# Shaping an antibody against a helix-turn-helix domain

The starting design is an antibody Fv that sits across the helices and loops of its target, a helix-turn-helix domain from Eubacteriales. All structures and binding effects described here are computed, not measured in a laboratory.

Target: MAKVMVEVKQVDLKTFRQMFGIPEHTVQRWVHTKNFPAYKLGQKWYVDLKAFEKWRETEHANSYKYA

Starting design: VH: QVQLQQSGAELSKPGASVKMSCKASGYIFTDHALHWIKQRPGQGLEWIGYIDAEEGAAEYNQNFKDKATLTADKSSSTAYMELSSLTSEDSAVYYCARFYYLYRYWGQGTTLTVSS VL: DIQLTQSPSSLAVSAGDNVTMSCKSSQSLAANSNGIYFFAWYQQKPGQSPKLLIYWASTLASGVPDRFTGSGSGTDFTLTISRVQVEDLAIYYCHQLLDPSTFGGGTKLEIK

A model of the two together, with the target as the first chain:
């Protein structure tokens, strides 16, 4: 897919949750998951949006095949 | 492919209650909040609230907290909205929707008609 | 609550015209710490669900023609459609995500 977000590469965790409607418990589990594309700069978490979209395609699509 | 499939049209009488559904597929249901939106004929869109399916917790627009009850069934990946004490003002199309940046994914809508 | 007021409420134009519609917020919508406005435009064609056109005030959603342009900040936001096509017949809604989330009343676009 062409990226729905081309100019913004990374966002803080609060913004990330607002973008995708992700509950706090989910995002806290995700940032502690080995391959989730987040990193900490100083005291704040950031999510790489492009990598997240790819992560979502491979991790969630493959694991959610019987909806 | 994220899909949100809503239950069929409802015809109800004033004072009754109705419960409608939104079945989600194509994503992990408990990872994303599911929103509900009301559209009256000719009156635009109103946000009702959202449901967090993992915790069963809902957040409501103040205008709807005495009207709507949001629930979810994790095992069937289905969200529900119950509307109580129906009046003609509740006649509308109701949508479920999910964010991808903002409301990218919408159900097809459930039409509720409350006839006097 | 933040009210969004859209204008005009309706308009009719000829195919090929350029169209501009306005959405005004009762309170200034500040960008968040990442410089992002949680503000969107939706298109709703007759008998269909709303469709996301523009998010973050000016970012075009995937699959939307580039003749749609969003702009603005603070209290004043604009949707522009260049070279309007017959299939653009719809009601257009603006939307802000601050709690509670609210929508504008809509602008109905008709093609003569």
């Amino acid at each position: 897919m062409a990226k729905v977000m081309v100019e913004v590469k990374q966002v803080d965790l609060k913004t990330f949750r607002q973008m995708f409607g992700i509950p706090e418990h989910t995002v806290q589990r995700w940032v502690h998951t080995k391959n989730f594309p987040a990193y900490k700069l100083g005291q704040k978490w950031y999510v790489d949006l492009k990598a997240f979209e790819k992560w979502r395609e491979t991790e969630h699509a493959n694991s959610y095949k019987y909806a | 492919q994220v899909q949100l499939q809503q239950s069929g049209a409802e015809l109800s009488k004033p004072g009754a209650s109705v419960k409608m559904s939104c079945k989600a597929s194509g994503y992990i249901f408990t990872d994303h909040a599911l929103h509900w939106i009301k559209q009256r004929p000719g009156q635009g869109l109103e946000w009702i609230g959202y449901i967090d399916a993992e915790e069963g917790a809902a957040e409501y627009n103040q205008n709807f907290k005495d009207k709507a009850t949001l629930t979810a069934d994790k095992s069937s990946s289905t969200a529900y909205m119950e509307l109580s004490s129906l009046t003609s003002e509740d006649s509308a199309v109701y949508y479920c929707a999910r964010f991808y940046y903002l409301y990218r994914y919408w159900g097809q809508g459930t039409t509720l008609t409350v006839s006097s | 609550d933040i009210q969004l007021t859209q204008s005009p409420s309706s308009l009719a134009v000829s195919a090929g015209d350029n169209v501009t519609m306005s959405c005004k917020s009762s309170q200034s919508l500040a960008a968040n710490s990442n410089g992002i406005y949680f503000f969107a435009w939706y298109q709703q064609k007759p008998g269909q669900s709303p469709k996301l056109l523009i998010y973050w005030a000016s970012t075009l959603a995937s699959g939307v023609p580039d003749r749609f342009t969003g702009s603005g900040s603070g209290t004043d936001f604009t949707l522009t459609i260049s070279r309007v096509q017959v299939e653009d017949l719809a009601i257009y809604y603006c939307h802000q995500l601050l709690d509670p989330s609210t929508f504008g009343g809509g602008t109905k676009l008709e093609i003569k």

Numbering is sequential along each chain. Antibody residues are marked heavy or light, and unmarked residues are the target's.

Heavy CDR3 covers Gln18 through Gly21 and reaches Glu53 and Arg56. Heavy CDR1 stretches from Phe20 across Trp30 to Tyr64, heavy CDR2 meets Pro23 and His25, and light CDR1 lies over Thr15 and Met19. Each variant is built on the best design so far, called the parent.

## Variant 1

Problem: Heavy Ala33 shares a backbone hydrogen bond with Gly21, and heavy Glu54 rests against His25. Is heavy Ala33Asn/Glu54Met likely to reinforce the interaction?

Solution: Yes, the prediction improves, and this becomes the parent. The antibody shifts, with heavy Asn33 grazing Pro23 and heavy Met54 against His25. Methionine may suit that ring better, but neither substitution is tested alone.

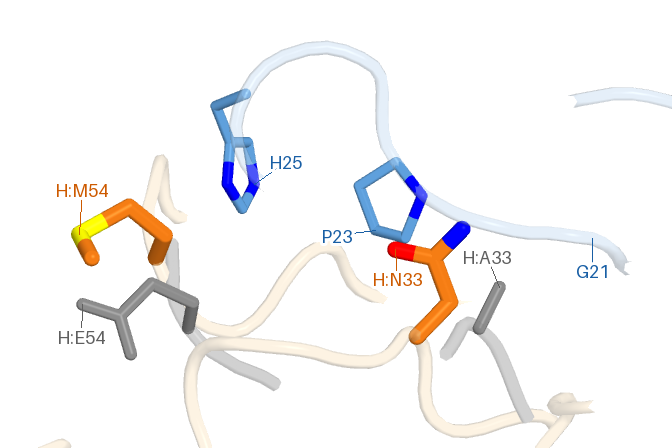
Heavy Ala33Asn/Glu54Met, with old side chains gray, new ones orange, and target Gly21, Pro23 and His25 blue. In every panel, a dashed line is a polar contact in that particular model; the text counts only contacts that most of the models share.

## Variant 2

Problem: Heavy Ile28 touches Tyr64, heavy Asp52 hydrogen-bonds to His25, and heavy Tyr100 contacts Ile22, Trp30 and Arg56. Which binds more strongly, heavy Ile28Thr/Asp52Glu/Tyr100Trp or the parent?

Solution: The parent, by a wide predicted margin. The variant cannot be placed reliably, so crowding by the larger side chains is only a guess.

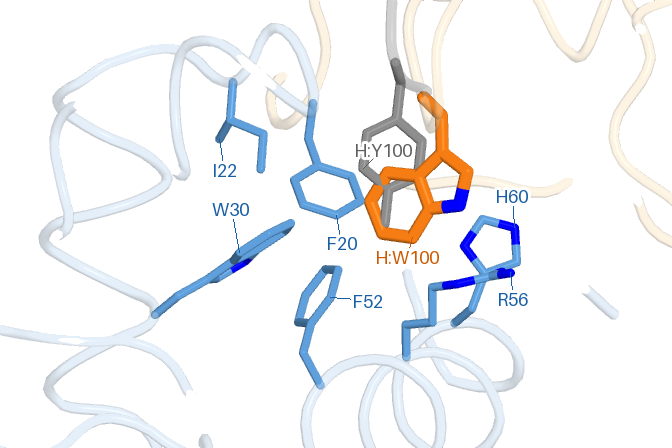
Heavy Tyr100Trp near Phe20, Ile22, Trp30 and Arg56.

## Variant 3

Problem: Heavy Tyr27 has no stable target contact, and light Leu98 grazes Gln18. Is binding better after heavy Tyr27Asn with light Leu98Tyr?

Solution: No, it is predicted to be far worse, and no dependable pose emerges. The sparse original contacts do not explain the loss.

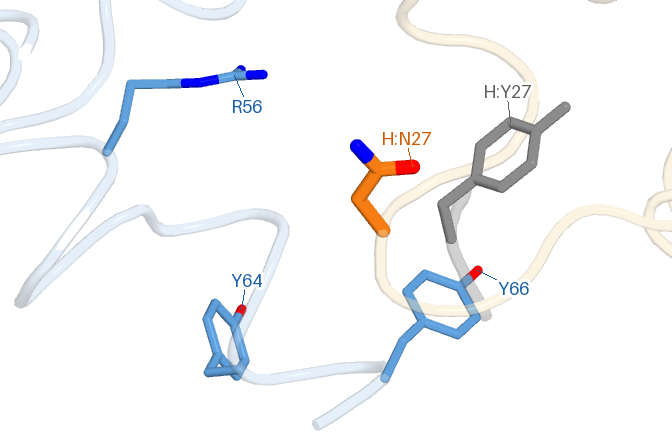
Heavy Tyr27Asn with Arg56, Tyr64 and Tyr66.

## Variant 4

Problem: Heavy Phe99, in CDR3, lies against Phe20 and Gly21. True or false: heavy Phe99Ile makes a weaker binder.

Solution: False. Modelled binding strengthens, and the substitution is kept. Isoleucine holds the same partners in a shifted pose, where heavy Tyr100 moves from Ile22 and Arg56 onto Phe20. A smaller hydrophobic residue may let the loop settle better.

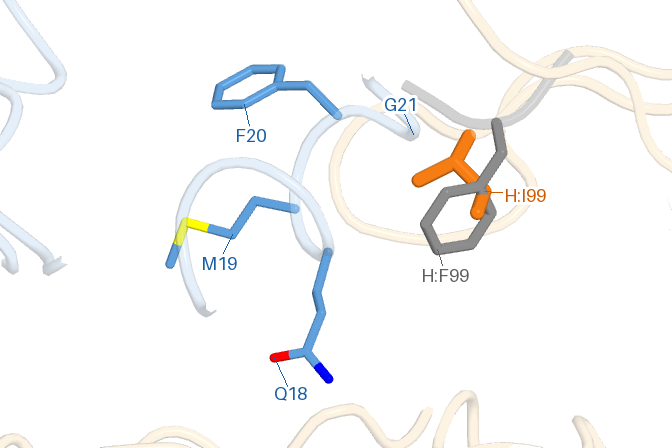
Heavy Phe99Ile near Phe20 and Gly21, with the old binder laid onto the new pose.

## Variant 5

Problem: Heavy Asp31 forms a salt bridge with Arg29, heavy Asp52 bonds to His25, and heavy Tyr100 contacts Phe20 and Glu53. True or false: heavy Asp31Trp/Asp52Lys/Tyr100Glu no longer binds as well as the parent.

Solution: True. Computed binding falls sharply, leaving no trustworthy pose. Removing the salt bridge and putting an acid near Glu53 could both contribute.

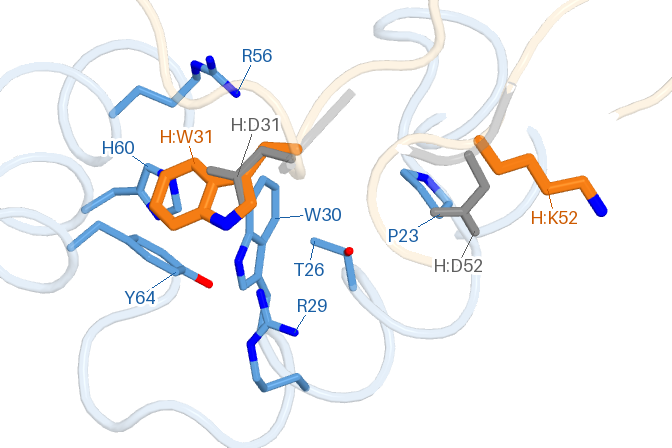
Heavy Asp31Trp/Asp52Lys laid onto the parent's pose near Pro23, Arg29 and Trp30.

## Variant 6

Problem: Heavy His32 touches Phe20 and hydrogen-bonds to its backbone and to Arg56. Should I prioritize heavy His32Tyr?

Solution: No, predicted binding falls. Tyrosine leans on Trp30 instead, which in this parent apparently does not repay the lost hydrogen bonds.

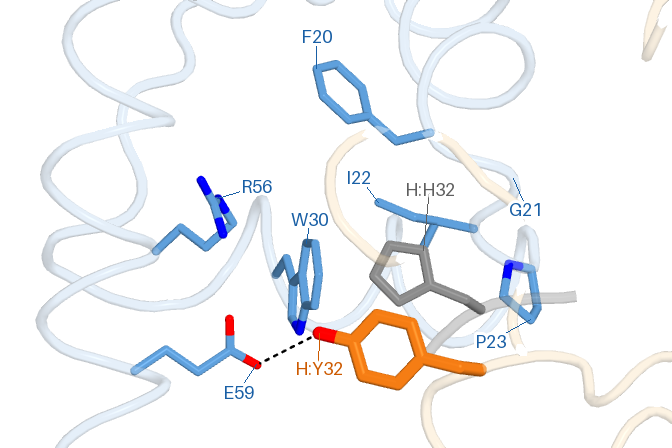
Heavy His32Tyr among Phe20, Trp30 and Arg56.

## Variant 7

Problem: Heavy Ile99 touches Phe20 and Gly21, while heavy Tyr101 covers Met19 and Phe20 and bonds to Met19 backbone to backbone. Is heavy Ile99Leu/Tyr101Gly likely to reinforce the interaction?

Solution: No, it is expected to undermine it severely, and the pose is uncertain. Glycine probably uncovers the hydrophobic patch and loosens the loop, though leucine may share the blame.

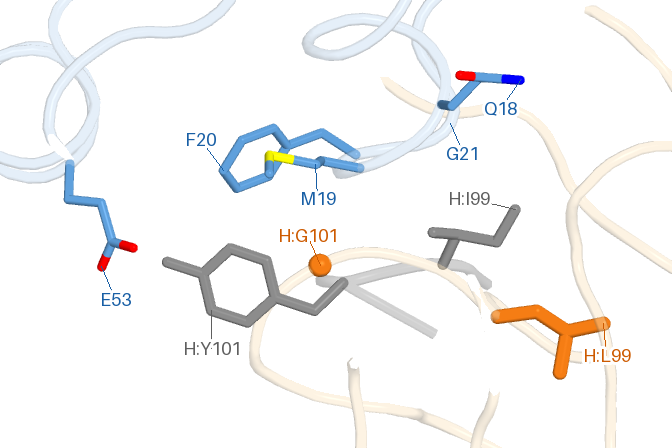
Heavy Ile99Leu/Tyr101Gly laid onto the parent's pose near Met19, Phe20 and Gly21.

## Variant 8

Problem: Heavy His32 bonds to Phe20 and Arg56, light Ala31 has no lasting contact, and light Leu97 brushes Gln18. Which binds more strongly, the parent or heavy His32Tyr with light Ala31Asn/Leu97Gly?

Solution: The variant is predicted stronger and becomes the parent. In a shifted pose, heavy Tyr32 meets Ile22 and Trp30, and heavy Tyr100 gains packing and a hydrogen bond with Arg56. Light Asn31 skims Thr15 and Gln18, while light Gly97 has no steady partner. Since heavy His32Tyr alone loses ground, the light substitutions may permit a fit that suits it.

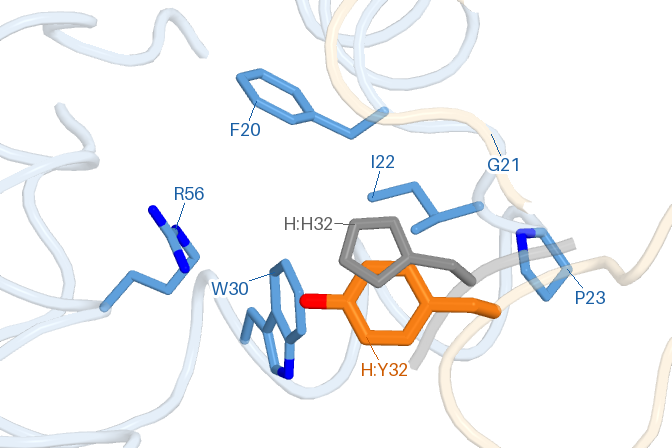
Heavy His32Tyr with Phe20, Ile22, Trp30 and Arg56.

## Variant 9

Problem: Light Asn34, in CDR1, hydrogen-bonds to Thr15. Is binding better after light Asn34Ser?

Solution: No, the prediction is about the same, and the parent stays. The shorter serine scarcely reaches Thr15, suggesting that this bond adds little.

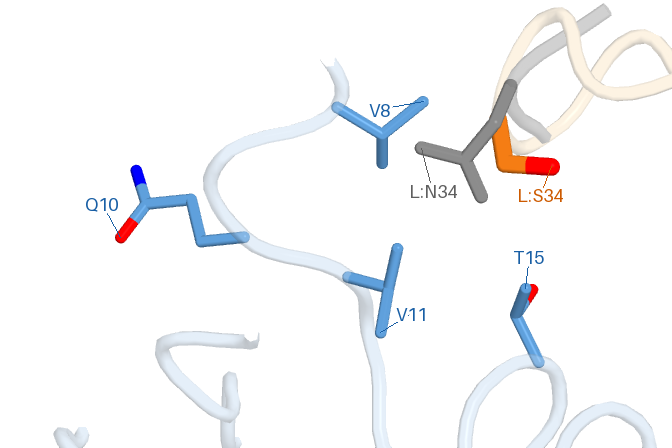
Light Asn34Ser near Val11 and Thr15.

## Variant 10

Problem: Heavy Gly26 brushes Tyr64 and Ala67, while heavy Tyr100 and heavy Tyr101 together engage Met19, Phe20, Glu53 and Arg56. True or false: heavy Gly26Leu/Tyr100Gln/Tyr101Val weakens binding.

Solution: True, and the modelled loss is large. The pose shifts, with heavy Gln100 keeping Arg56, heavy Val101 keeping Phe20, and heavy Leu26 finding no stable partner. Losing the tyrosines' hold on Met19 and Glu53 is a likely cause.

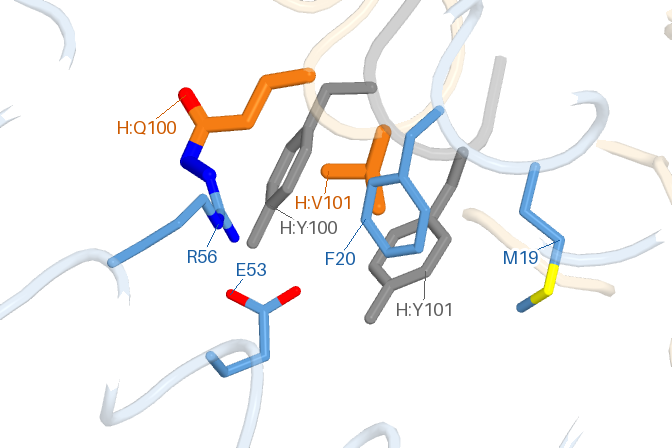
Heavy Tyr100Gln/Tyr101Val with Met19, Phe20, Glu53 and Arg56.

## Variant 11

Problem: Heavy Gly26 skims Tyr64 and Ala67, light Asn31 skims Thr15 and Gln18, and light Tyr55, in the framework, has no regular contact. True or false: heavy Gly26Tyr with light Asn31Asp/Tyr55Arg no longer matches the parent.

Solution: False. It is predicted to bind about as well, though it is not kept. Light Asp31 grazes Gln18, the other new residues stay clear, and heavy Tyr100 loses its Glu53 bond. The substituted positions appear peripheral.

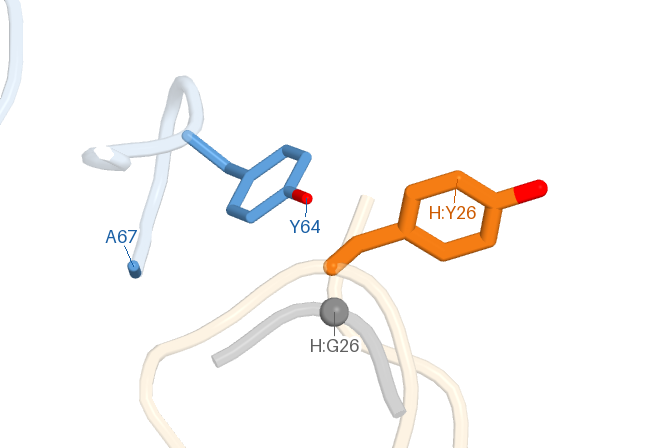
Heavy Gly26Tyr near Tyr64 and Ala67.

## Variant 12

Problem: Heavy Ile28 rests on Tyr64, and light Ser33 brushes Asp12 and Thr15. Should I prioritize heavy Ile28Thr with light Ser33Glu?

Solution: There is no particular reason to, as computed binding is level. Heavy Thr28 only grazes His60 and Tyr64. Light Glu33 forms a salt bridge with Lys44 but also approaches Asp12, so attraction and repulsion may cancel.

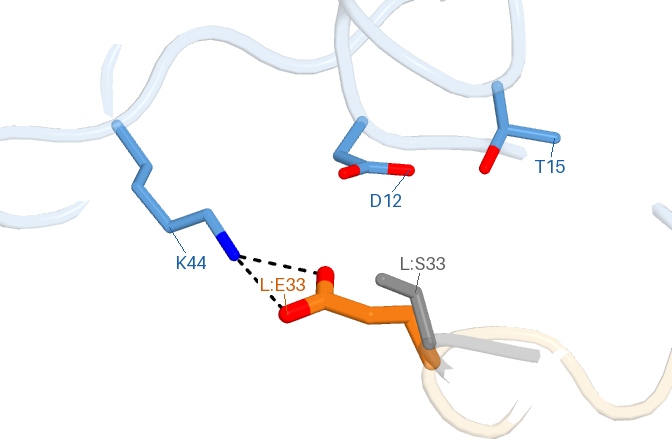
Light Ser33Glu with Asp12, Thr15 and Lys44.

## Variant 13

Problem: Heavy Tyr27 skims Tyr64 and Ala67, heavy Met54 contacts His25, and light Phe38 covers Gln18 and Met19. Is heavy Tyr27Leu/Met54Ser with light Phe38Leu likely to reinforce the interaction?

Solution: No, predicted binding drops steeply. In a shifted pose, heavy Leu27 lacks a stable contact, heavy Ser54 hardly reaches His25, and light Leu38 keeps the same partners. Thinner packing may be responsible. Heavy Tyr27, also replaced in variant 3, might additionally support its loop.

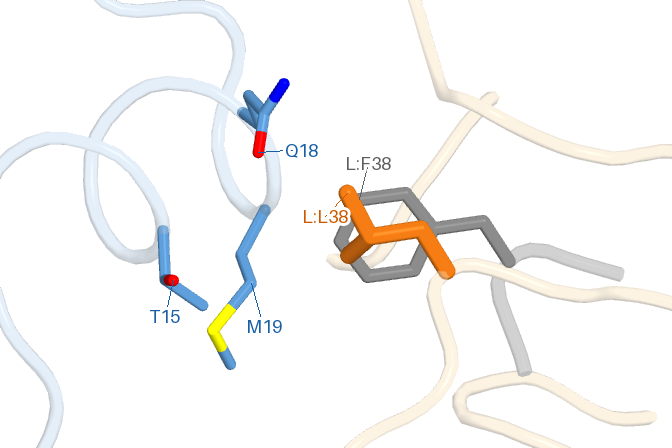
Light Phe38Leu near Thr15, Gln18 and Met19.

## Variant 14

Problem: Light Ile36 lies against Met5 and Met19. Which binds more strongly, light Ile36Val or the parent?

Solution: Neither. They are modelled as equivalent, so the parent stays. Valine keeps Met19 and gives up Met5, apparently a minor contact.

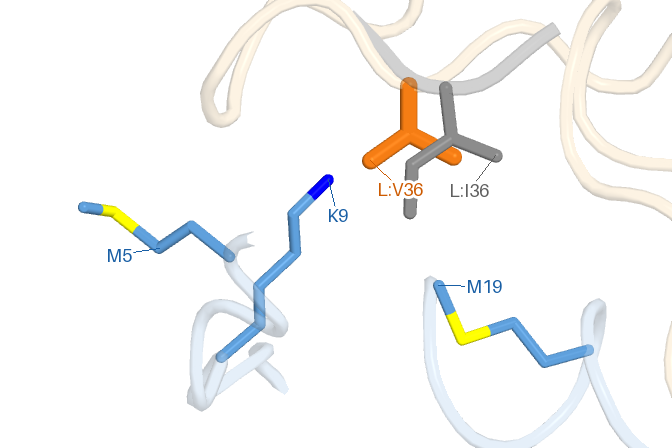
Light Ile36Val with Met5, Lys9 and Met19.

## Variant 15

Problem: Heavy Phe29 has no lasting target contact, heavy Asn33 shares a backbone bond with Gly21, and light Asn34 bonds to Thr15. Is binding better after heavy Phe29Val/Asn33Gln with light Asn34Ile?

Solution: No, expected binding is essentially unchanged. Heavy Gln33 keeps the backbone bond and adds Pro23. Light Ile34 nestles against Val11 and Thr15, while light Ile36 loses Met19. The gains and losses may balance.

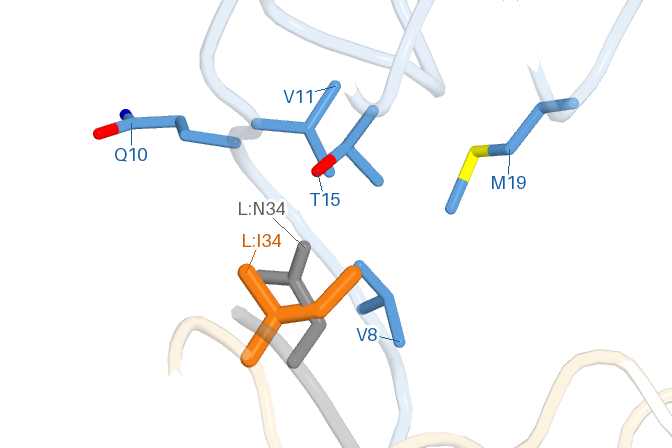
Light Asn34Ile near Val11, Thr15 and Met19.

## Variant 16

Problem: Heavy Asp52 touches Pro23 and hydrogen-bonds to His25, and light Asn34 bonds to Thr15. True or false: heavy Asp52Tyr with light Asn34Gln makes a weaker binder.

Solution: True, according to the prediction. Heavy Tyr52 touches Pro23 and His25 without the hydrogen bond, and heavy Met54 and heavy Glu55 both lose His25. Light Gln34 keeps the Thr15 bond, so the bulky tyrosine is the likelier cause.

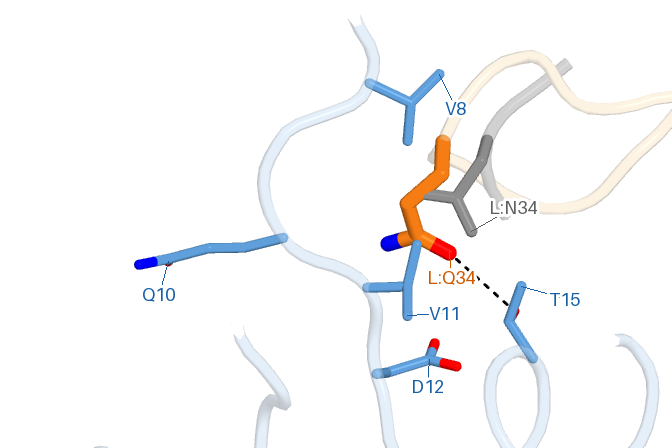
Light Asn34Gln near Val11, Asp12 and Thr15.

## Variant 17

Problem: Heavy Glu55, in CDR2, rests against His25. True or false: heavy Glu55Tyr no longer binds as well as the parent.

Solution: False. Computed binding holds steady, and the parent stays. Tyrosine also rests on His25, suggesting that this contact needs no negative charge.

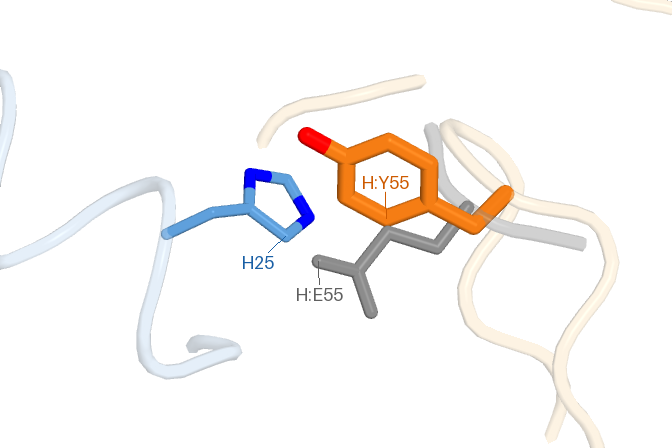
Heavy Glu55Tyr beside His25.

## Variant 18

Problem: Light Ser33 makes only glancing contact with Asp12 and Thr15. Should I prioritize light Ser33Glu alone?

Solution: Not especially, since predicted binding barely moves. Glutamate sits near the like-charged Asp12, this time without the Lys44 bridge, so charge here seems to matter little.

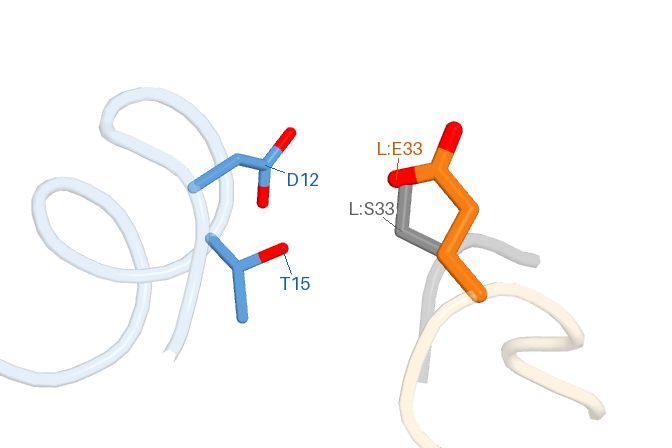
Light Ser33Glu beside Asp12 and Thr15.

## The resulting design

Variant 8 is the best overall, carrying heavy His32Tyr/Ala33Asn/Glu54Met/Phe99Ile and light Ala31Asn/Leu97Gly. It is predicted to bind far better than the starting design, with moderate confidence in its interface.

Final design: VH: QVQLQQSGAELSKPGASVKMSCKASGYIFTDYNLHWIKQRPGQGLEWIGYIDAMEGAAEYNQNFKDKATLTADKSSSTAYMELSSLTSEDSAVYYCARIYYLYRYWGQGTTLTVSS VL: DIQLTQSPSSLAVSAGDNVTMSCKSSQSLANNSNGIYFFAWYQQKPGQSPKLLIYWASTLASGVPDRFTGSGSGTDFTLTISRVQVEDLAIYYCHQGLDPSTFGGGTKLEIK

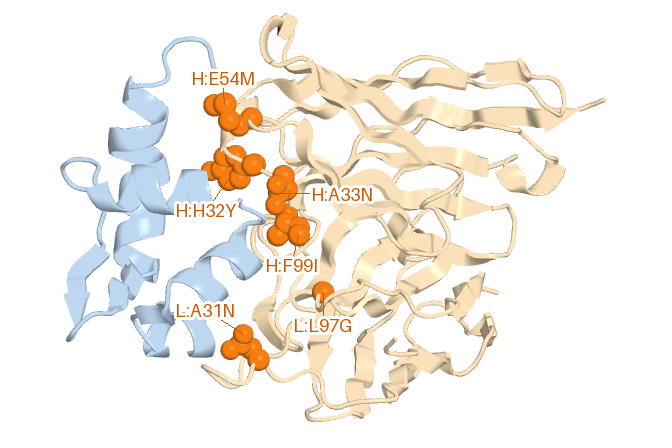
The final complex, with the target pale blue, the antibody pale orange and side chains that differ from the start as orange spheres.

## What this target wants

The predictions favor hydrophobic cover over Met19, Phe20 and Gly21. Isoleucine outperforms phenylalanine at heavy 99, and tyrosines at heavy 100 and 101 combine ring packing with hydrogen bonds to the helix bearing Glu53 and Arg56. Light Phe38 and light Trp56 complete the cover on Met19.

Around that core, the favored design has heavy Asp31 paired with Arg29, and a small hydrogen-bonding heavy Asp52 alongside heavy Met54 at His25. Heavy Tyr32 lies against Ile22 and Trp30, but is favored only together with the light substitutions. Light 33, 34 and 36 and heavy 55 accept some change without predicted gain.

The predictions argue against replacing heavy Tyr100, heavy Tyr101, heavy Asp52 or heavy Tyr27. Every variant that does so loses ground, although each also carries other substitutions, so their individual costs remain inferred.